Nanobody designs against an XRE-family HTH domain

The target was the XRE-family helix-turn-helix (HTH) domain of a DNA-binding transcriptional regulator from Bacteroidota.

Target sequence: MDKKELQIAISKRIIQLREEKNISQSELGALCNMDKSNMSRIESGKTSPSIFTLYTIATKLEVDFSELFRFLEKSSENSTQ

Starting nanobody, numbered sequentially along the chain: QVQLQESGGGLVQAGGSLRLSCAASGTTVSGKAAGWYRQAPGKEREFVATITGLGITGYADSVKGRFTISRDNAKNTVYLQMNSLKPEDTAVYYCAVRVESEVNPRVYIRYWGQGTQVTVSS

Structure prediction before any mutation:
Amino acid sequence: MDKKELQIAISKRIIQLREEKNISQSELGALCNMDKSNMSRIESGKTSPSIFTLYTIATKLEVDFSELFRFLEKSSENSTQ
Amino acid sequence: QVQLQESGGGLVQAGGSLRLSCAASGTTVSGKAAGWYRQAPGKEREFVATITGLGITGYADSVKGRFTISRDNAKNTVYLQMNSLKPEDTAVYYCAVRVESEVNPRVYIRYWGQGTQVTVSS
Repeated sequence: MDKKELQIAISKRIIQLREEKNISQSELGALCNMDKSNMSRIESGKTSPSIFTLYTIATKLEVDFSELFRFLEKSSENSTQ
Repeated sequence: QVQLQESGGGLVQAGGSLRLSCAASGTTVSGKAAGWYRQAPGKEREFVATITGLGITGYADSVKGRFTISRDNAKNTVYLQMNSLKPEDTAVYYCAVRVESEVNPRVYIRYWGQGTQVTVSS
């Protein structure tokens, strides 16, 4: 998995966790004290959020930090020979 | 059945204050995320304020420093204290509470109240 793919996977995971909580992008931004445009940029998958930014997001979603990376467990078994 | 009833709306002059209440029945508000939203005529419903299950709060930029969300677990009620009101704050205000799904506790269902009108005159 290269850098671009990882950025997209993390952004998709953030969106999934937020939607499971039934929280809008604006609400999550407010919880994280981030502008709406900043949260939108993070969720676009076009940037590399800092480790602290990811920790803040997980904390405000009230999920373990490790939950942001659970997508690695689901994709590892689908290798094609 | 989860029911939410908002109260405390009304007509107030610019610069005034109102306190909205959201009384819940059929669920407890303790440990649950709740929020306030508003909808002005001809506009989409917009986020105003949120409080998480652990008590972390967040606000839309347009209301920061003027509005305060809180929760009283003993009264099973969520509040929105609105100070320094502006004509732009005129809207129907809705509360919502997020409750874990009985079928899949990872998924949260948002229940809405009926709304209360707030009108701020200039």

Nothing was measured in the lab; every structure and outcome here is a computed prediction.

Design 1. The replacements T57M/R98G were made in the starting nanobody, the first baseline. Thr57 in CDR2 grazed the target's Leu31. Arg98 in CDR3 formed a salt bridge with target Glu27, hydrogen-bonded to the Asn22 backbone and lay against Asn22 and Ile23. Predicted binding by the variant trailed far behind that of the baseline, and the complex could not be modelled reliably. Losing the arginine's charge and reach was a plausible cause, although Met57 may have contributed.

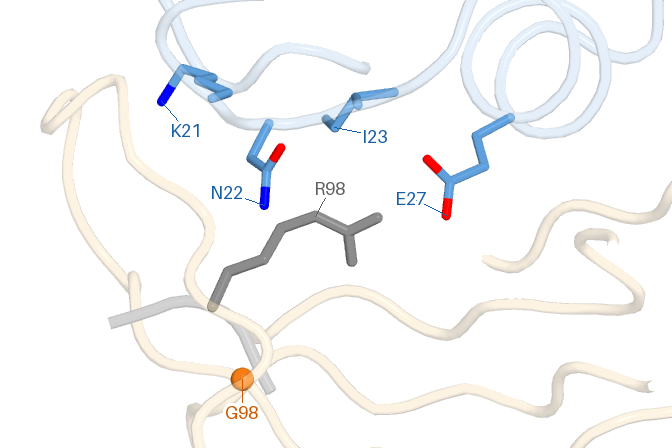
R98G near target Lys21, Asn22, Ile23 and Glu27, with the old side chain in gray, the new one in orange and target residues in blue. In every panel, a dashed line is a polar contact in that particular model; the text goes by what most predictions agree on, which may be fewer bonds.

Design 2. G58S changed a CDR2 glycine that brushed Ala30 and Leu31 on a target helix. The upshot was that the variant was predicted to bind much worse. No dependable binding position emerged. There may have been no room for a side chain so close to the helix, or the nanobody may have needed a backbone shape that favors glycine.

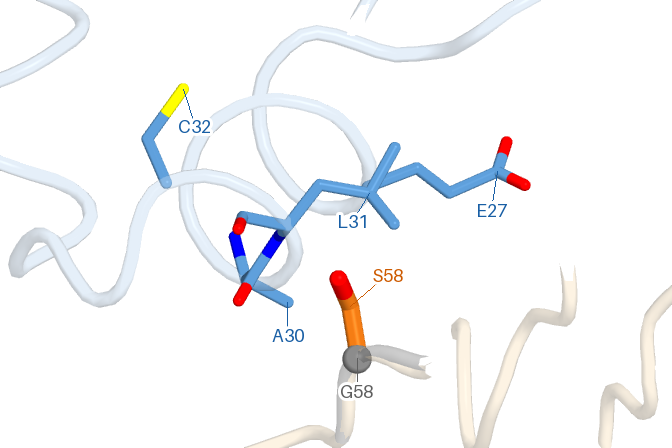
G58S laid onto the earlier design's pose, near target Glu27, Ala30, Leu31 and Cys32.

Design 3. T57I/R106Y changed Thr57, at the edge of target Leu31, and Arg106 in CDR3, which paired with target Glu67 but also sat near the like-charged Arg13. The pair amounted to a large downgrade in predicted binding. Ile57 still only grazed Leu31, and Tyr106 skimmed target Glu20 and Lys21. Around target Glu27, the nanobody's Thr50 gained a hydrogen bond and packing, while its Tyr37 lost packing and its Arg110 lost a salt bridge. The lost charge pairs may have outweighed any relief from repulsion, though a cost from Ile57 could not be excluded.

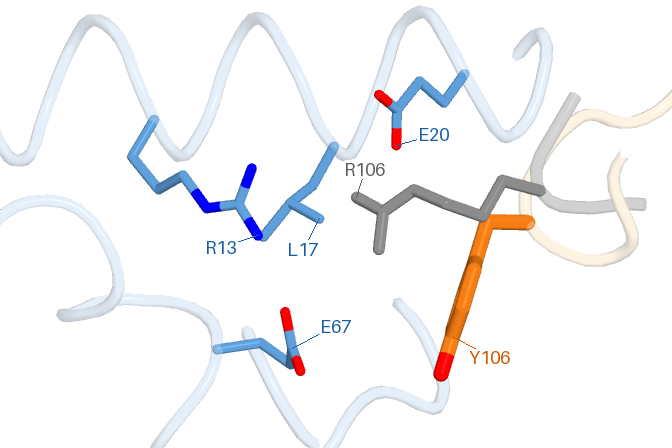
R106Y near target Arg13, Leu17, Glu20 and Glu67.

Design 4. T50F/R106N replaced Thr50, a CDR2 residue resting on target Leu31, and Arg106, the partner of target Glu67. Modelled binding by this variant fell short of the baseline's. Phe50 spread across target Ile23, Glu27 and Leu31, but the nanobody's Arg98 no longer packed against Asn22 and Ile23. Asn106 made only glancing contact with target Glu20. The ring may have crowded Arg98, and the missing salt bridge was an equally possible cause.

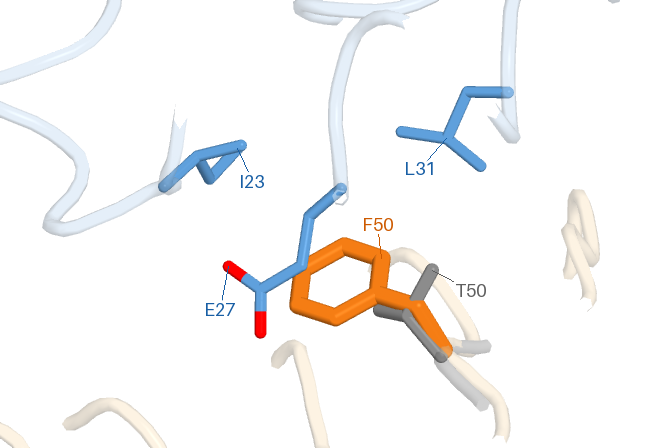
T50F near target Ile23, Glu27 and Leu31.

Design 5. Y59L/R98Q changed Tyr59 in CDR2, which lightly touched target Ala30, and Arg98, which bridged target Glu27 and the Asn22–Ile23 loop. The result was a variant expected to bind worse. Leu59 kept the light contact. Gln98 preserved the hydrogen bond to the Asn22 backbone but gave up the packing and the salt bridge. Together with design 1, this suggested that the site needed a long, positive side chain, although neither design changed position 98 alone.

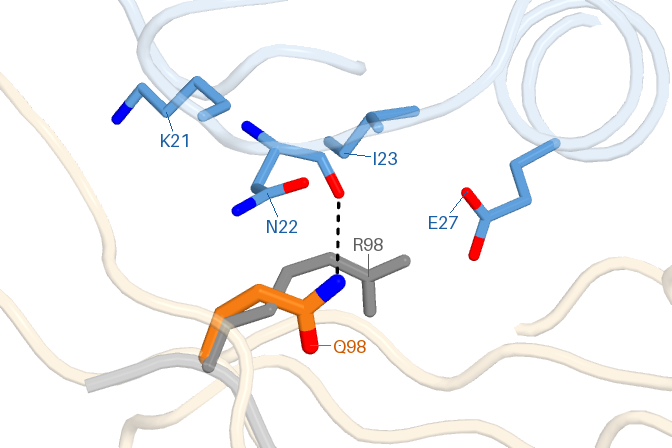
R98Q near target Lys21, Asn22, Ile23 and Glu27.

Design 6. V107I/Y108L altered two CDR3 neighbors. Val107 grazed target Glu20, while Tyr108 lay against target Lys21 and used its backbone to hydrogen-bond with Asn22 and the Glu20 backbone. The pair counted as an upgrade to predicted binding and became the baseline. Ile107 and Leu108 made the same contacts as their predecessors, and framework Phe47 lost its packing on target Ser26. The contacts did not explain the gain. Aliphatic side chains may simply have fitted better along the carbon stems of Glu20 and Lys21.

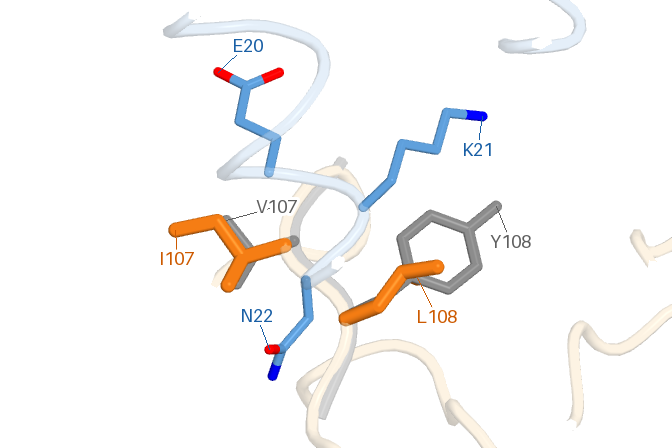
Y108L and V107I near target Glu20, Lys21 and Asn22.

Design 7. L54R/E100R introduced two arginines. Leu54 in CDR2 packed against target Glu62 and hydrogen-bonded to it through the backbone, whereas Glu100 in CDR3 had no consistent target contact. Predicted binding resembled that of the baseline, which was retained. Arg54 reproduced the leucine's contacts without forming a salt bridge to Glu62, and Arg100 found no partner. The added positive charge apparently went unused.

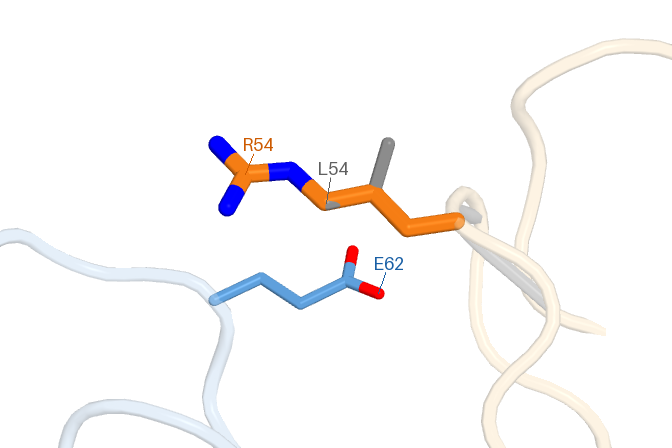
L54R beside target Glu62.

Design 8. L54Y/L108Y put tyrosines in place of Leu54, on target Glu62, and Leu108, on target Lys21. This variant was predicted to bind the target worse. Both tyrosines kept the local packing and backbone hydrogen bonds, but contacts at target Glu27 shifted as in design 3: Thr50 engaged it, while the Tyr37 packing and Arg110 salt bridge disappeared. The rings may have nudged the nanobody out of position. The outcome fitted a preference for leucine at 108 without separating it from the effect of Tyr54.

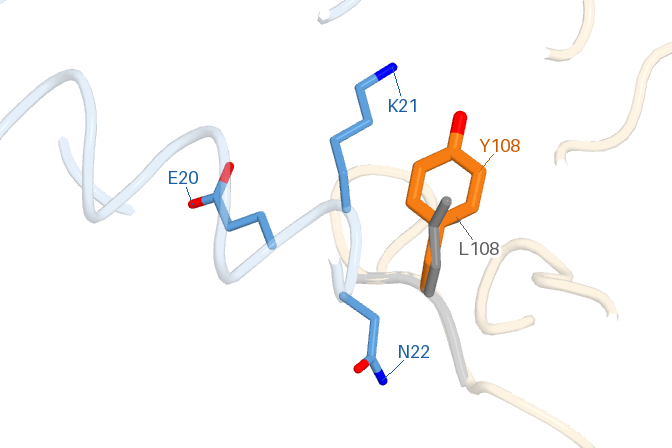
L108Y near target Glu20, Lys21 and Asn22.

Design 9. S30R/L54R changed Ser30 in CDR1, which had no lasting target contact, and Leu54 beside target Glu62. The combination was an upgrade to modelled binding and was carried forward as the baseline. Arg30 made no regular contact either, and Arg54 again matched the leucine's interactions, so the contacts left the gain unexplained. Since L54R had been part of a neutral pair in design 7, Arg30 or the combination may have mattered, perhaps through longer-range attraction to acidic target residues.

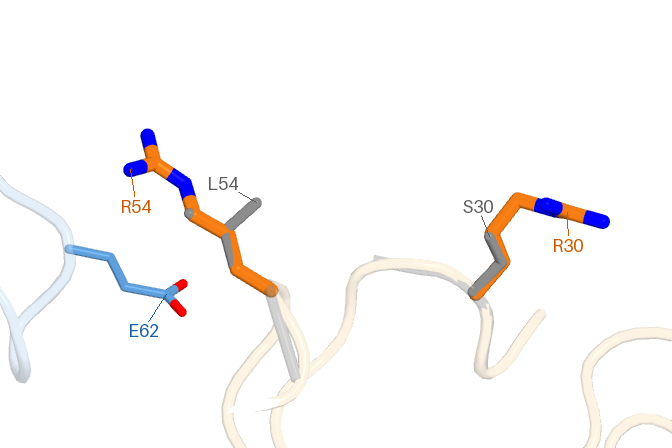
L54R and S30R, shown with target Glu62.

Design 10. I56Y replaced a CDR2 isoleucine that rested against Lys60 on a target helix. Predicted binding by the variant surpassed that of the baseline, and it became the new baseline. Tyr56 covered both Thr59 and Lys60 of the target. In CDR3, Arg110 traded its salt bridge with target Glu27 for packing and hydrogen bonds at Asn22. The gain belonged to this single replacement, probably because a broad, flat ring covered more of the helix and could lie along the lysine's carbon chain.

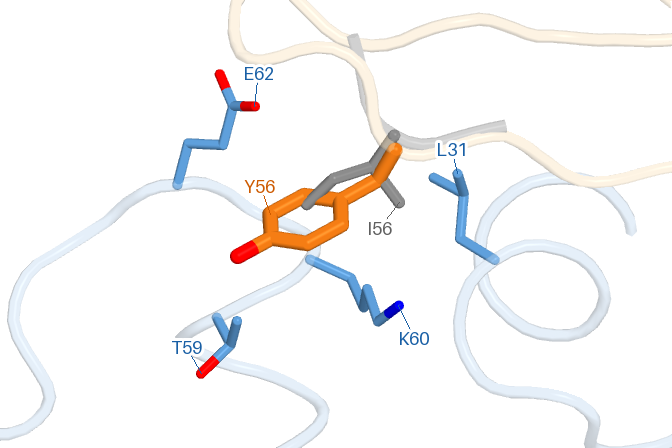
I56Y near target Leu31, Thr59, Lys60 and Glu62.

Design 11. T52E/L108T changed Thr52 in CDR2, which nestled against target Leu31 and Glu62 and hydrogen-bonded to Glu62, along with Leu108 on target Lys21. The variant came out with much weaker predicted binding. Glu52 kept only the Leu31 contact. Thr108 held on to Glu20 and Lys21 and bonded to the Lys21 backbone, but lost the bond to Asn22. The nanobody's Arg98 lost its Asn22 hydrogen bond and its Glu27 salt bridge, and a new Arg110–Glu27 bridge did not make up for the changes. An acid near Glu62 was a likely liability, though both ends of the interface were disturbed.

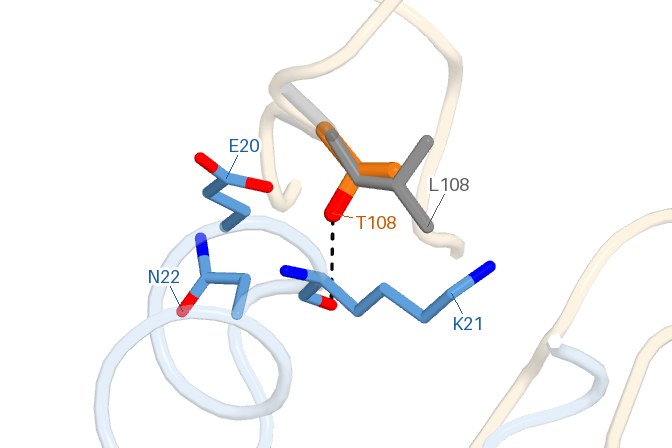
L108T near target Glu20, Lys21 and Asn22.

Design 12. T52D changed only Thr52, with its hydrogen bond to target Glu62 and its packing on Leu31 and Glu62. It was a large downgrade to computed binding. Asp52 lost those contacts and placed a negative charge close to Glu62. The backbone hydrogen bonds from nanobody Gly53 and Arg54 to Glu62 also vanished, and contacts shifted around target Ser26 and Glu27. Repulsion probably broke up the network by which CDR2 held that glutamate.

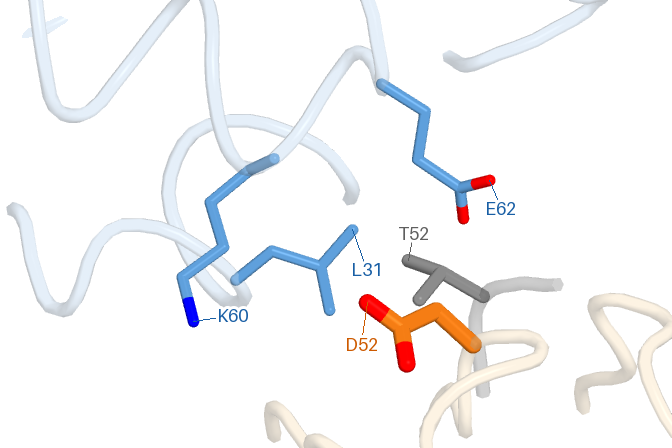
T52D near target Leu31, Lys60 and Glu62.

Design 13. A34M/E102R replaced Ala34 in CDR1 and Glu102 in CDR3, neither of which consistently touched the target. Expected binding was similar to that of the baseline, which stayed in place. Met34 and Arg102 gained no stable contacts, so the extra bulk and reversed charge presumably had little to act on.

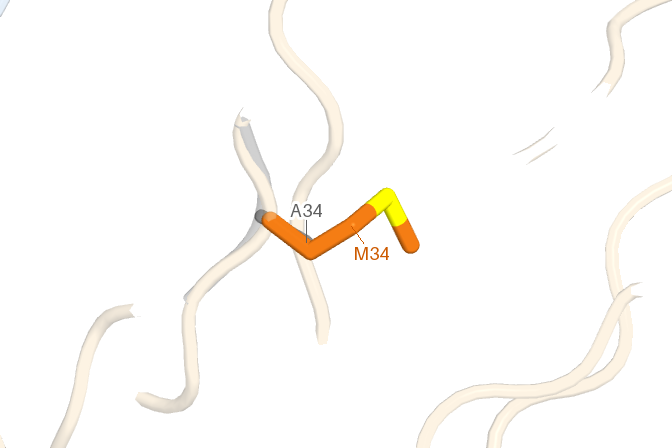
A34M, with no target residue close enough to be drawn.

Design 14. E100R/V103A changed two CDR3 residues without regular target contacts. This variant was predicted to bind about as well as the baseline and was not adopted. Arg100 and Ala103 also remained uninvolved, suggesting that this stretch of the loop contributed little directly.

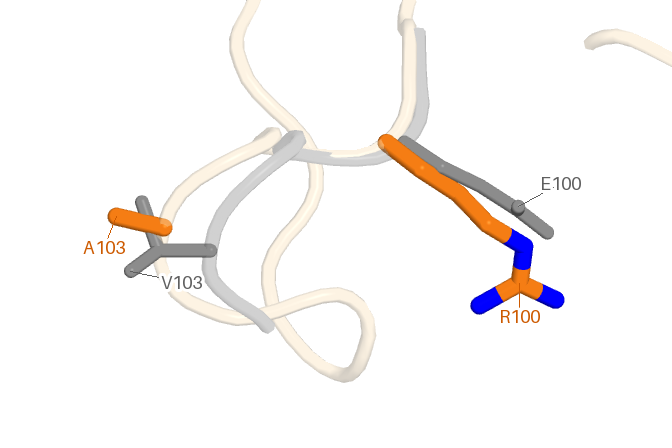
E100R and V103A, with no target residue near enough to show.

Design 15. E100R alone reversed the charge of Glu100, which had no steady partner on the target. It was a neutral replacement for predicted binding, and the baseline stood. Arg100 again formed no lasting contact. In line with designs 7 and 14, charge at this position appeared to matter little.

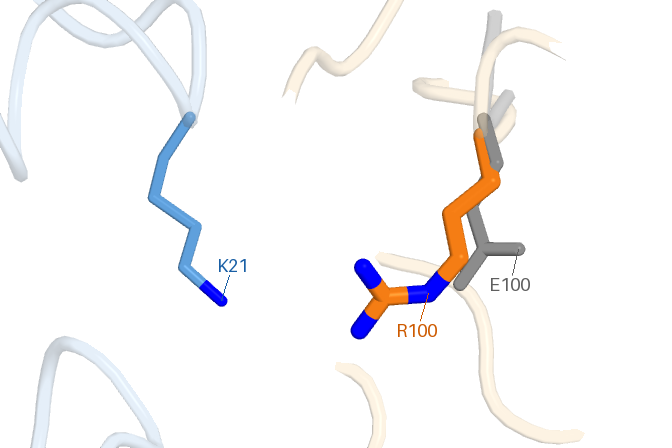
E100R, shown with target Lys21.

Design 16. Y56T/L108F replaced Tyr56, which covered target Thr59 and Lys60, and Leu108, which lay along target Lys21. Modelled binding trailed that of the baseline by a wide margin. Thr56 reached only Lys60, and the backbone of nanobody Gly53 lost its hydrogen bond to target Glu62. Phe108 kept all the leucine's contacts. Reduced coverage of the helix was a likely contributor, given design 10, but the ring at 108 may have added to the loss.

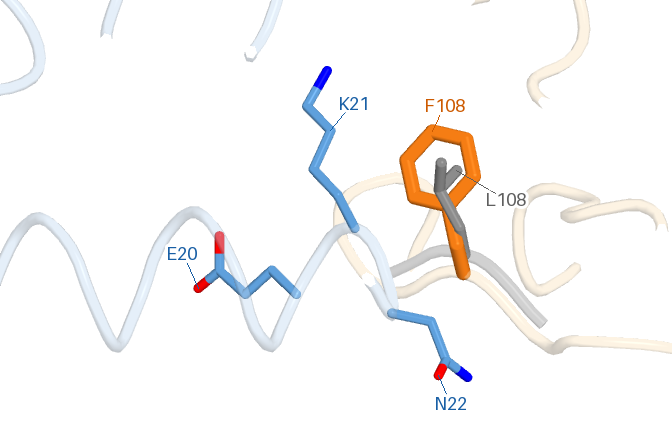
L108F near target Glu20, Lys21 and Asn22.

Design 17. E102R/V103A altered adjacent CDR3 residues that had no persistent contact with the target. The upshot was about the same predicted binding, leaving the baseline unchanged. Neither Arg102 nor Ala103 engaged the target, which probably explained why both were tolerated.

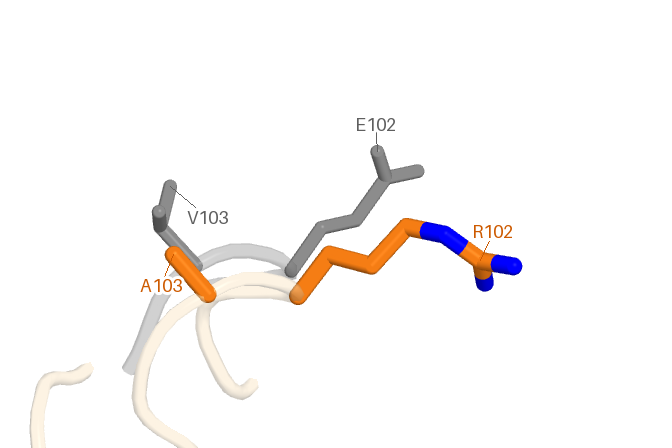
E102R and V103A, with no target residue within drawing range.

Design 18. T52R/L108D put charges in place of Thr52, which contacted target Leu31 and Glu62, and Leu108, on target Lys21. The pair was a downgrade to predicted binding. Arg52 packed against target Ile23, Leu31 and Glu62 and bonded to the backbones of Lys60 and Leu61, but made no hydrogen bond or salt bridge with Glu62. Asp108 kept the leucine's contacts without forming a salt bridge to Lys21. Nanobody Tyr56 gained packing on Glu62, while Arg98 lost its packing on Ile23 and Arg110 its bond to the Asn22 backbone. Either crowding by Arg52 or an acid near target Glu20 could have been responsible.

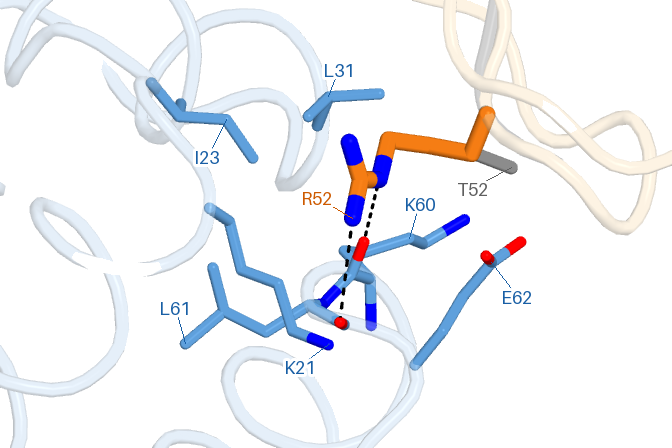
T52R near target Lys21, Ile23, Leu31, Lys60, Leu61 and Glu62.

The best design overall was design 10, carrying S30R/L54R/I56Y/V107I/Y108L. It was predicted to bind far better than the starting nanobody, with a confidently modelled interface.

Final sequence: QVQLQESGGGLVQAGGSLRLSCAASGTTVRGKAAGWYRQAPGKEREFVATITGRGYTGYADSVKGRFTISRDNAKNTVYLQMNSLKPEDTAVYYCAVRVESEVNPRILIRYWGQGTQVTVSS

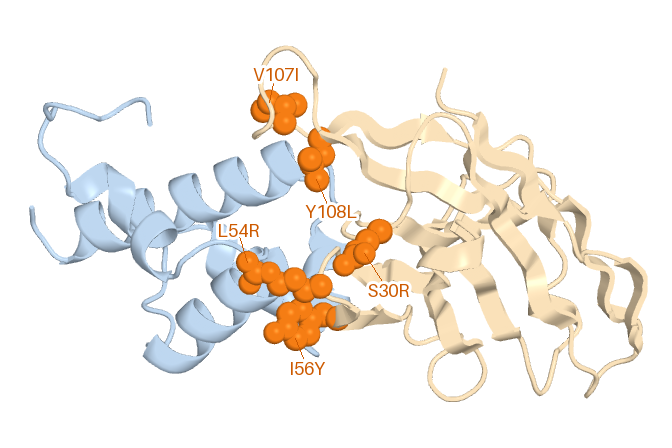
The whole final complex, with the target in pale blue, the nanobody in pale orange and the side chains that differ from the start as orange spheres.

In CDR2, the predictions favored a small, neutral hydrogen-bonding side chain at 52, where threonine joined the backbones of Gly53 and Arg54 in holding target Glu62. They also favored tyrosine at 56, covering target Thr59 and Lys60, and glycine at 58. Thr50 rested on target Leu31, while framework Tyr37 and Phe47 held the same helix at Glu27 and Ala30.

In CDR3, the predictions favored arginine at 98, pairing with target Glu27 and bonding to the Lys21 and Asn22 backbones. Arginine was also preferred at 106, where it finally paired with target Glu20, and Arg110 bonded to target Asn22. Aliphatic Ile107 and Leu108 suited the Glu20–Lys21 surface, with the backbone of 108 supplying hydrogen bonds. These CDR3 preferences rested on paired replacements and were less certain, and position 110 was never varied. Arg30 and Arg54 helped as a pair for no evident reason, while positions 34, 100, 102 and 103 tolerated the changes tried.

The predictions argued most clearly against an acid at 52 and against even a small side chain such as serine at 58. More tentatively, they disfavored removing Arg98 or Arg106, shrinking Tyr56, adding bulk at 50 or 52, and placing aromatic or polar side chains at 108.